The target is a lipocalin-like domain-containing protein from Prevotella sp. P3-122.

Target sequence: MKKIFLLITFIVFCCTSKAGTPVLRSQLVGKWRLIDENYKDCIETWEFSEDAMTQSCEFKLINEISTYSRPYYLFTGIPSKYVPSLIGQTKSGTHIIYYAEKRKIIQYYEVMSLKNDTLTLRYYADDAIGLSAGYVVLTFLRVKE

Starting minibinder: MRRRRRRGMSKRQLKRKVLAAVYHAFIQARRRGREEPTEKDYEELAEEIMEEYDVSGKEAASLMREALDEIGHPDPEDFLDALERRE

Predicted structure:
Amino acid sequence: MKKIFLLITFIVFCCTSKAGTPVLRSQLVGKWRLIDENYKDCIETWEFSEDAMTQSCEFKLINEISTYSRPYYLFTGIPSKYVPSLIGQTKSGTHIIYYAEKRKIIQYYEVMSLKNDTLTLRYYADDAIGLSAGYVVLTFLRVKE
Amino acid sequence: MRRRRRRGMSKRQLKRKVLAAVYHAFIQARRRGREEPTEKDYEELAEEIMEEYDVSGKEAASLMREALDEIGHPDPEDFLDALERRE
Repeated sequence: MKKIFLLITFIVFCCTSKAGTPVLRSQLVGKWRLIDENYKDCIETWEFSEDAMTQSCEFKLINEISTYSRPYYLFTGIPSKYVPSLIGQTKSGTHIIYYAEKRKIIQYYEVMSLKNDTLTLRYYADDAIGLSAGYVVLTFLRVKE
Repeated sequence: MRRRRRRGMSKRQLKRKVLAAVYHAFIQARRRGREEPTEKDYEELAEEIMEEYDVSGKEAASLMREALDEIGHPDPEDFLDALERRE
């Protein structure tokens, strides 16, 4: 195998492995409405406090709301372990970290951008179909109060 | 933190809550390009229902079966039958 090809591949891989966009927790705190034009059956809203993220989906046709809350913390980079003492403590990061209790694994959302009133996150799903590199991208608009 | 079942929740309210949870699971699966939740998704959902609403595997299976019937989807790979037998 040619050594130059391996070196070029390694350099490209290193350059493309940078994680996320740094954000302040204060910029993230608040309520965000998920934009999902393909699935208009629910109004999905995520709310971040300083230590918890709450996901709500309102199903208008049955007048019901499904709500889930879990602790999170911000972390710079892809996490290698879950550190629960950081919940409510970190004030900036590139990734939103939580523990998936039923699957007993650390999970995270990468912040792709936070500009004005638009938040874009992504996450990896190894069971995704038809998506580039297995990533799901979520786009939100800030809910003004 | 998951909302805890309130004492005095009616059976009708419980059925609506489970229907919403199942429907949400389908939406999330479809965001991943899938037509339906995976077996792991259903296992996680069933455990969440059992804990959130303090119900047995048998009752959770019954609630999920009714929800799937409402949305017109069959029992995934006999998962609900297996869940019912666990308890």

Nothing here has been assayed: all structures and effects on binding are a model's predictions.

The first candidate makes the binder substitutions I27A, R32L and K40Y, and is predicted to impair binding. In the first helix, I27 rests against target Y39, C42 and F59, whereas alanine reaches only Y39. L32 meets target Y123 but gives up arginine's contacts around A125 to I129, including a salt bridge to D127. In the second helix, Y40 lies against target R103. The lost nonpolar contacts may outweigh the gains, and the starting design stays.

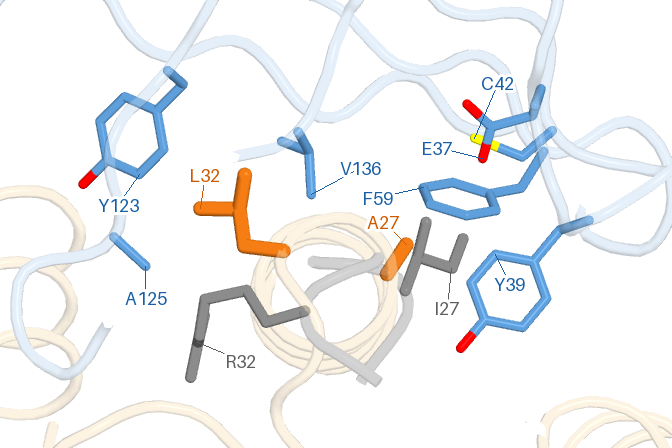
R32L and I27A near target Y123, Y39 and F59, with old side chains gray, new ones orange and target residues blue. Here and below, any dashes link polar atoms that lie close in one sampled model; a bond that most other predictions lack is treated as absent in the text.

With R16V, R32L and R34A, computed binding goes down sharply. Binder R16 had paired with target E64, and R32 and R34 had both engaged target D127. Removing these arginines plausibly costs too much polar anchoring, but no reliable pose emerges to show it.

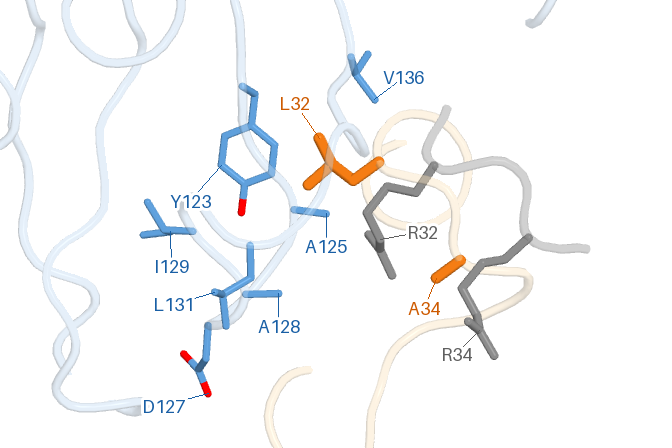
R32L and R34A near target Y123, D127 and I129.

Next come A21R, R32L and K40Y, a combination strongly favored by the calculation. On the first helix, A21 only grazed target S66, while the longer arginine reaches Y68. L32 again meets target Y123, Y40 lies along target K102 and R103, and binder H24 adds a hydrogen bond to target S66. This candidate differs from the first only in keeping I27 and adding R21, so one or both account for the gap between them. All three substitutions are carried forward.

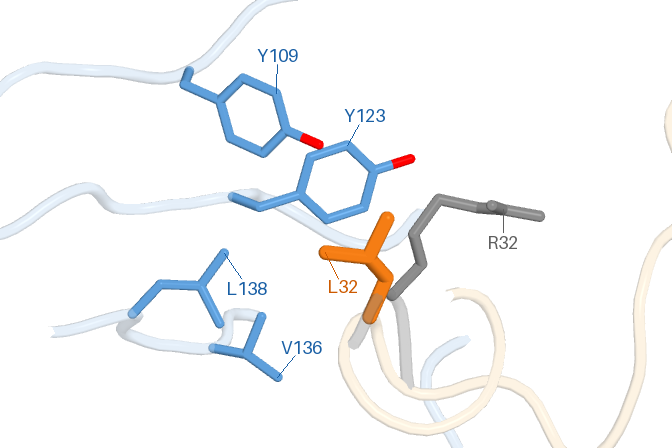
R32L near target Y109, Y123 and V136, with the old binder laid onto the new pose.

L19V, L32V and R34H together are expected to reduce affinity. Binder position 19 loses its faint contact with target I62, while V32 keeps Y123 and adds V136. In the loop between the helices, R34 sat near the like-charged target R103 but also paired with D127; histidine merely brushes D126. That lost salt bridge is one possible cost.

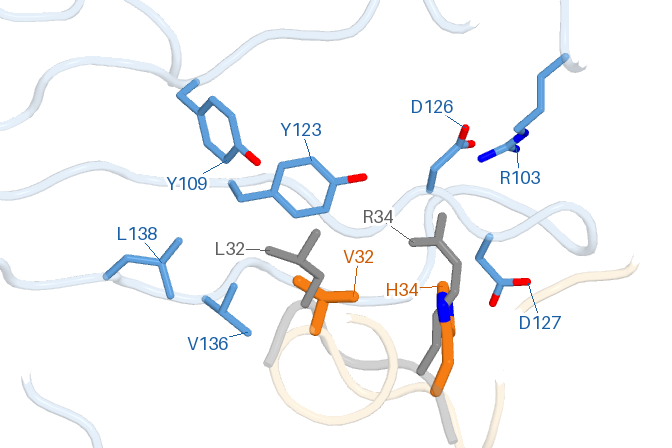
L32V and R34H near target Y123, V136, R103 and D127.

The following candidate carries F26V, T38D and E47D, and is predicted to improve binding. Binder position 26 has no lasting target contact with either side chain, and D47 preserves glutamate's salt bridge to target K102. In the loop, D38 pairs with target R103, where threonine made no stable contact. Although binder R34 loses its bridge to D127, the added acid beside a basic patch is a plausible source of the gain. This becomes the best design so far.

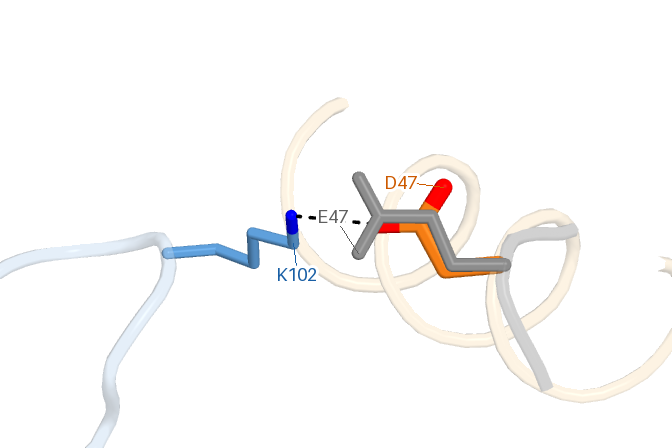
E47D beside target K102.

I27A, Y42L and E43D are expected to hurt. Alanine at binder position 27 still touches target Y39 and C42 but falls short of F59. Position 42 stays off the interface, and D43 gains a salt bridge to target K102. Both candidates containing I27A fare worse, suggesting that this nonpolar patch needs more than a methyl group.

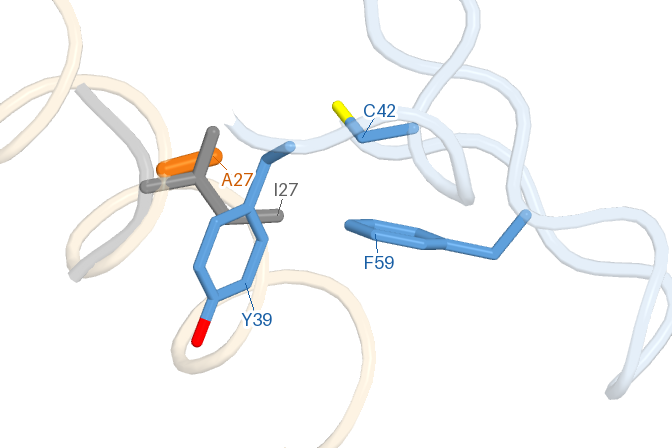
I27A among target Y39, C42 and F59.

Computed binding is essentially unchanged by L19E, R21Q and Q28E, all in the binder's first helix. E19 lies against target I62 as leucine did. Q21 leaves target Y68, and E28 keeps the hydrogen bond to Y68 but loses the one to target E44, as expected when an amide donor becomes a carboxylate. These contacts appear negotiable, unless the effects cancel. The substitutions are not kept.

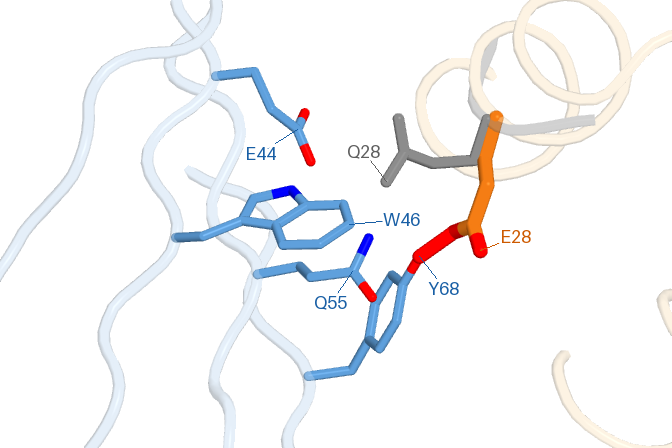
Q28E near target E44 and Y68.

The calculation disfavors R30L, D38H and Y40L. Binder L30 keeps the contact with target Y39, and L40 keeps those with K102 and R103. H38 still touches target R103, but no longer forms aspartate's salt bridge. This is the clearest loss, consistent with a preference for negative charge here.

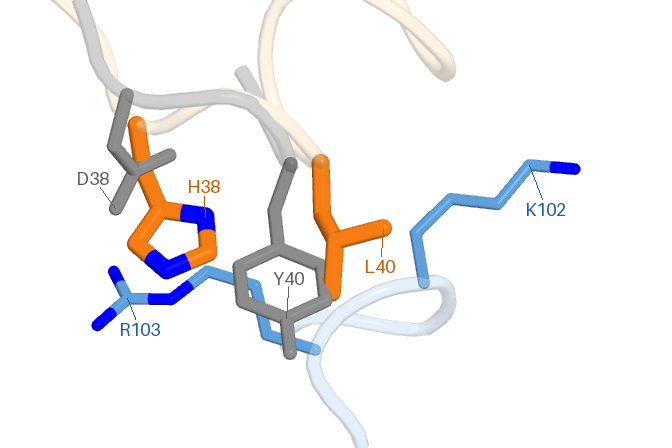
Y40L and D38H beside target K102 and R103.

Substituting R31N, R34N and E43Y is predicted to weaken binding. Binder R31, late in the first helix, forms salt bridges with target D36 and E44, hydrogen-bonds to the C42 backbone and leans on L34. Short, neutral asparagine retains only glancing contacts, which probably explains much of the decline. Binder N34 has no stable partner, and Y43 still touches target K102.

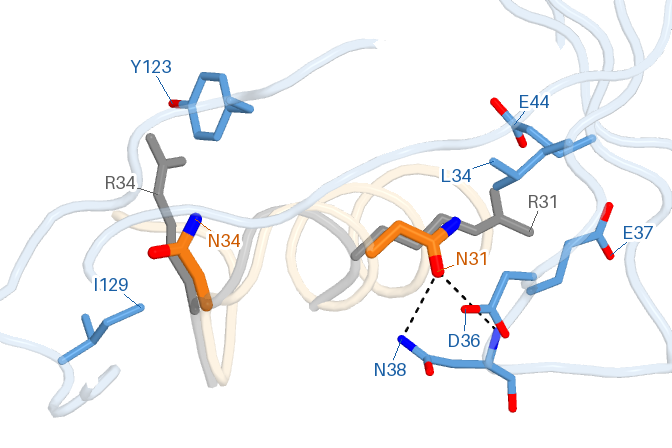
R31N and R34N near target L34, D36 and E44.

For I27F, R34L and D41S, computed binding falls steeply. Binder F27 touches the same target residues as isoleucine, Y39, C42 and F59, so the contacts do not reveal whether the ring fits poorly. Binder L34 makes no lasting contact, and S41 gives up aspartate's salt bridge to target R103. Any benefit from taking R34's positive charge away from R103 is evidently too small to compensate.

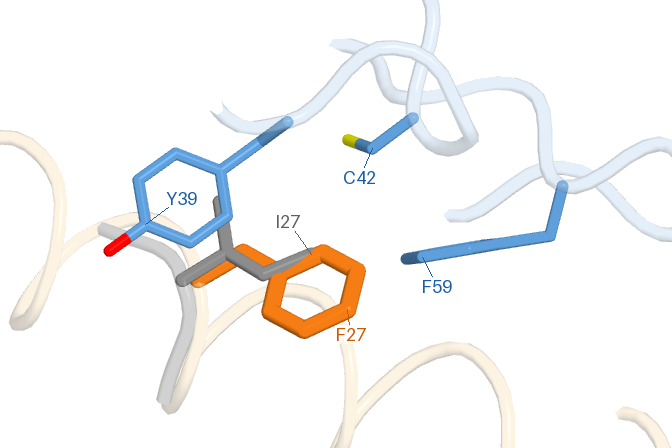
I27F among target Y39, C42 and F59.

L32V, G33M and E43Y are expected to reduce affinity greatly. The binder shifts: V32 leaves target Y123 for weak contacts with Q55, Y68 and R70, and Y43 loses K102. Binder G33, just past the first helix, had skimmed target A128, I129 and V136, whereas methionine grazes Q107. Since L32V and E43Y each appeared earlier without such a shift, the added bulk or lost flexibility at position 33 is the leading suspect.

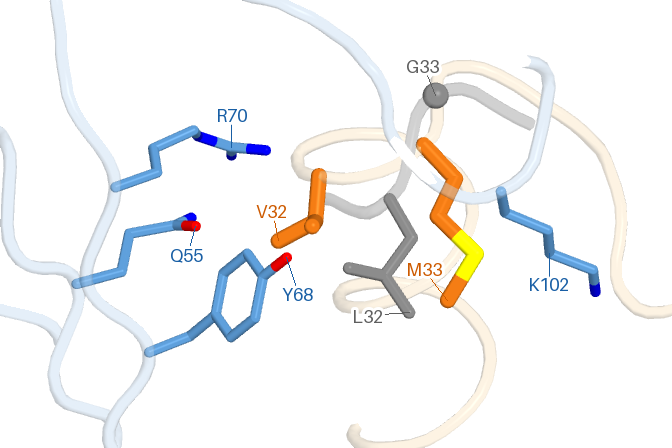
L32V and G33M with target Q55, Y68, R70 and K102, the old binder laid onto the new pose.

A candidate with R16G, R21H and H24S is strongly disfavored by the calculation. Binder H24 hydrogen-bonds to target E44 and S66 while nestling against S56, C57, F59 and Y68; serine keeps only C57 and F59. G16 loses the salt bridge to target E64, and H21 trades Y68 for a hydrogen bond to S66. The smaller side chains at 16 and 24 probably leave the first helix poorly anchored.

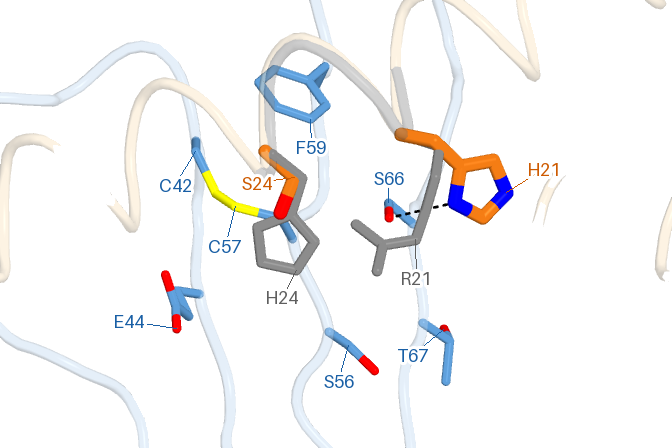
H24S and R21H near target E44, C57, F59 and S66.

R21I, R34L and Y40D are predicted to impair binding severely. They replace the binder side chains that lay against target Y68 and along K102 and R103, as well as the loop arginine. The model cannot place this candidate with confidence, so no new contacts explain the result. An added acid near the basic patch is clearly no guarantee of a predicted gain.

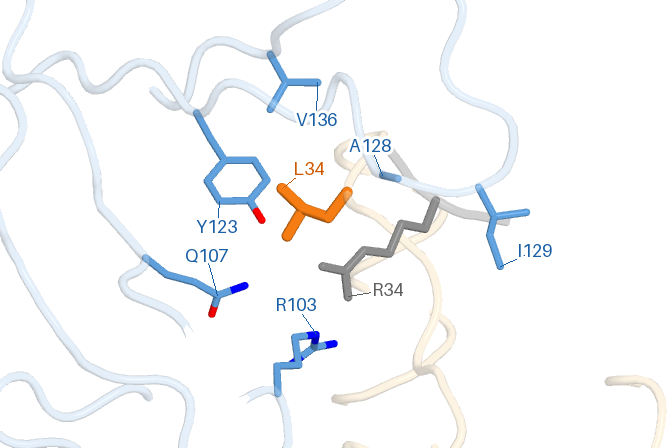
R34L near target R103 and I129, with the variant laid onto the earlier design's pose.

Computed binding also drops far with K17Y, R31N and R34I. The pose is again uncertain, but binder K17 had paired with target E64, and R31 with target D36 and E44. Neutral replacements cannot form those salt bridges, a likely reason for the decline.

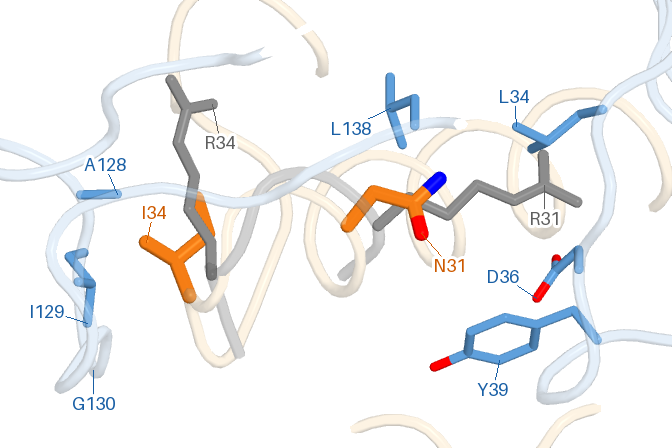
R31N and R34I near target L34, D36 and I129, with the variant laid onto the earlier design's pose.

The set R21E, L32I and D47H is expected to hurt. Binder E21 leaves target Y68, and H47 touches target K102 without a salt bridge. I32 keeps target Y123 and adds V136. Glutamine at 21 also left Y68 with no net penalty, so the charge changes at 21 and 47, or the branched shape at 32, seem likelier causes.

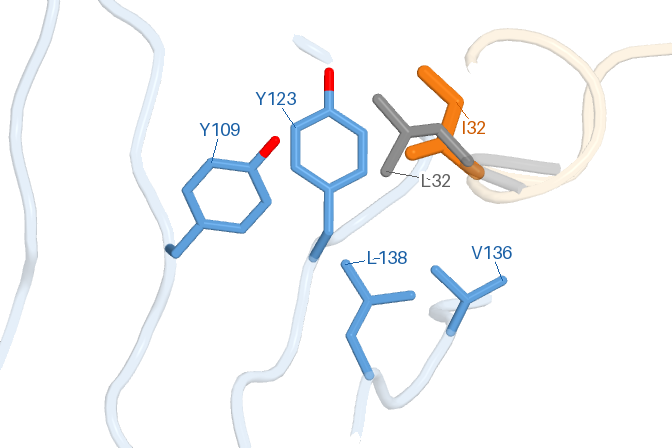
L32I near target Y123 and V136.

R31Q, R34A and D38Y are expected to cut affinity substantially. Binder Q31 hydrogen-bonds to target D36 and touches Y39, but replaces neither of arginine's salt bridges. Y38 only brushes target R103, and A34 has no stable contact. Charge pairing is lost at both an acidic and a basic part of the target, which may explain the size of the drop.

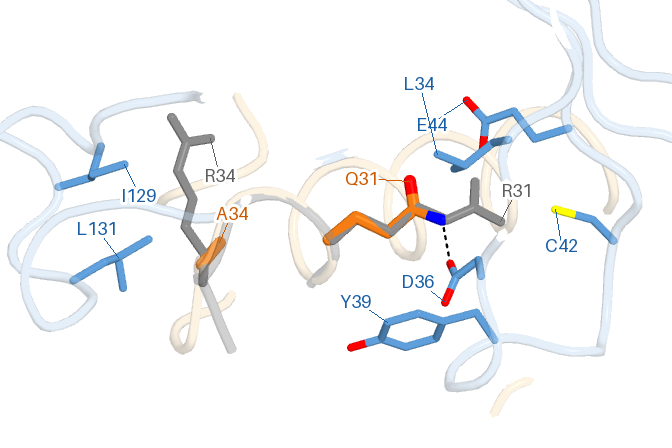
R31Q and R34A near target D36, Y39 and E44.

The best design overall carries A21R, F26V, R32L, T38D, K40Y and E47D. It is strongly favored over the start by the calculation, and its interface is predicted with confidence.

Final sequence: MRRRRRRGMSKRQLKRKVLARVYHAVIQARRLGREEPDEYDYEELADEIMEEYDVSGKEAASLMREALDEIGHPDPEDFLDALERRE

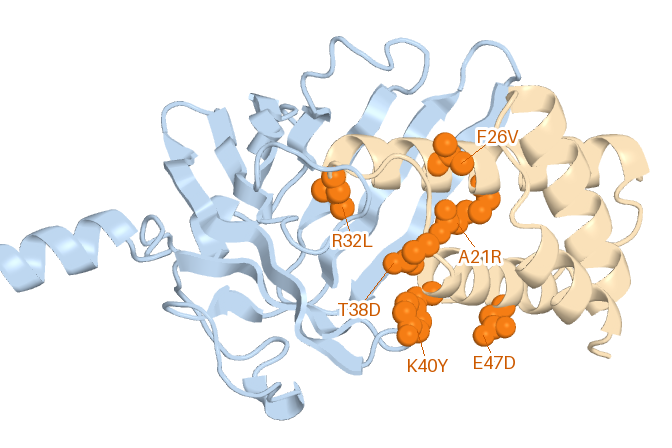
The final complex, with the target pale blue, the binder pale orange and side chains that differ from the start as orange spheres.

The predictions favor a binder whose first helix carries the core of the interface: histidine at 24 to combine hydrogen bonds with close packing around target E44, F59 and S66, isoleucine at 27 against Y39, C42 and F59, and arginine at 31 to reach both D36 and E44. Basic residues at binder positions 16 and 17 suit target E64. Arginine at 21 and leucine at 32 serve target Y68 and Y123, though position 21 shows some tolerance. Facing target K102 and R103, the predictions favor acids at binder positions 38, 41 and 47, with tyrosine at 40.

The changes to avoid are shrinking binder residue 24 or 27, neutralizing 31, removing those acids and putting bulk at G33. Binder R34 is also best left alone: despite its like-charged neighbor on the target, every candidate that replaces it is disfavored, for reasons the contacts leave unclear. Because the substitutions always come in groups, these preferences for single positions remain inferences.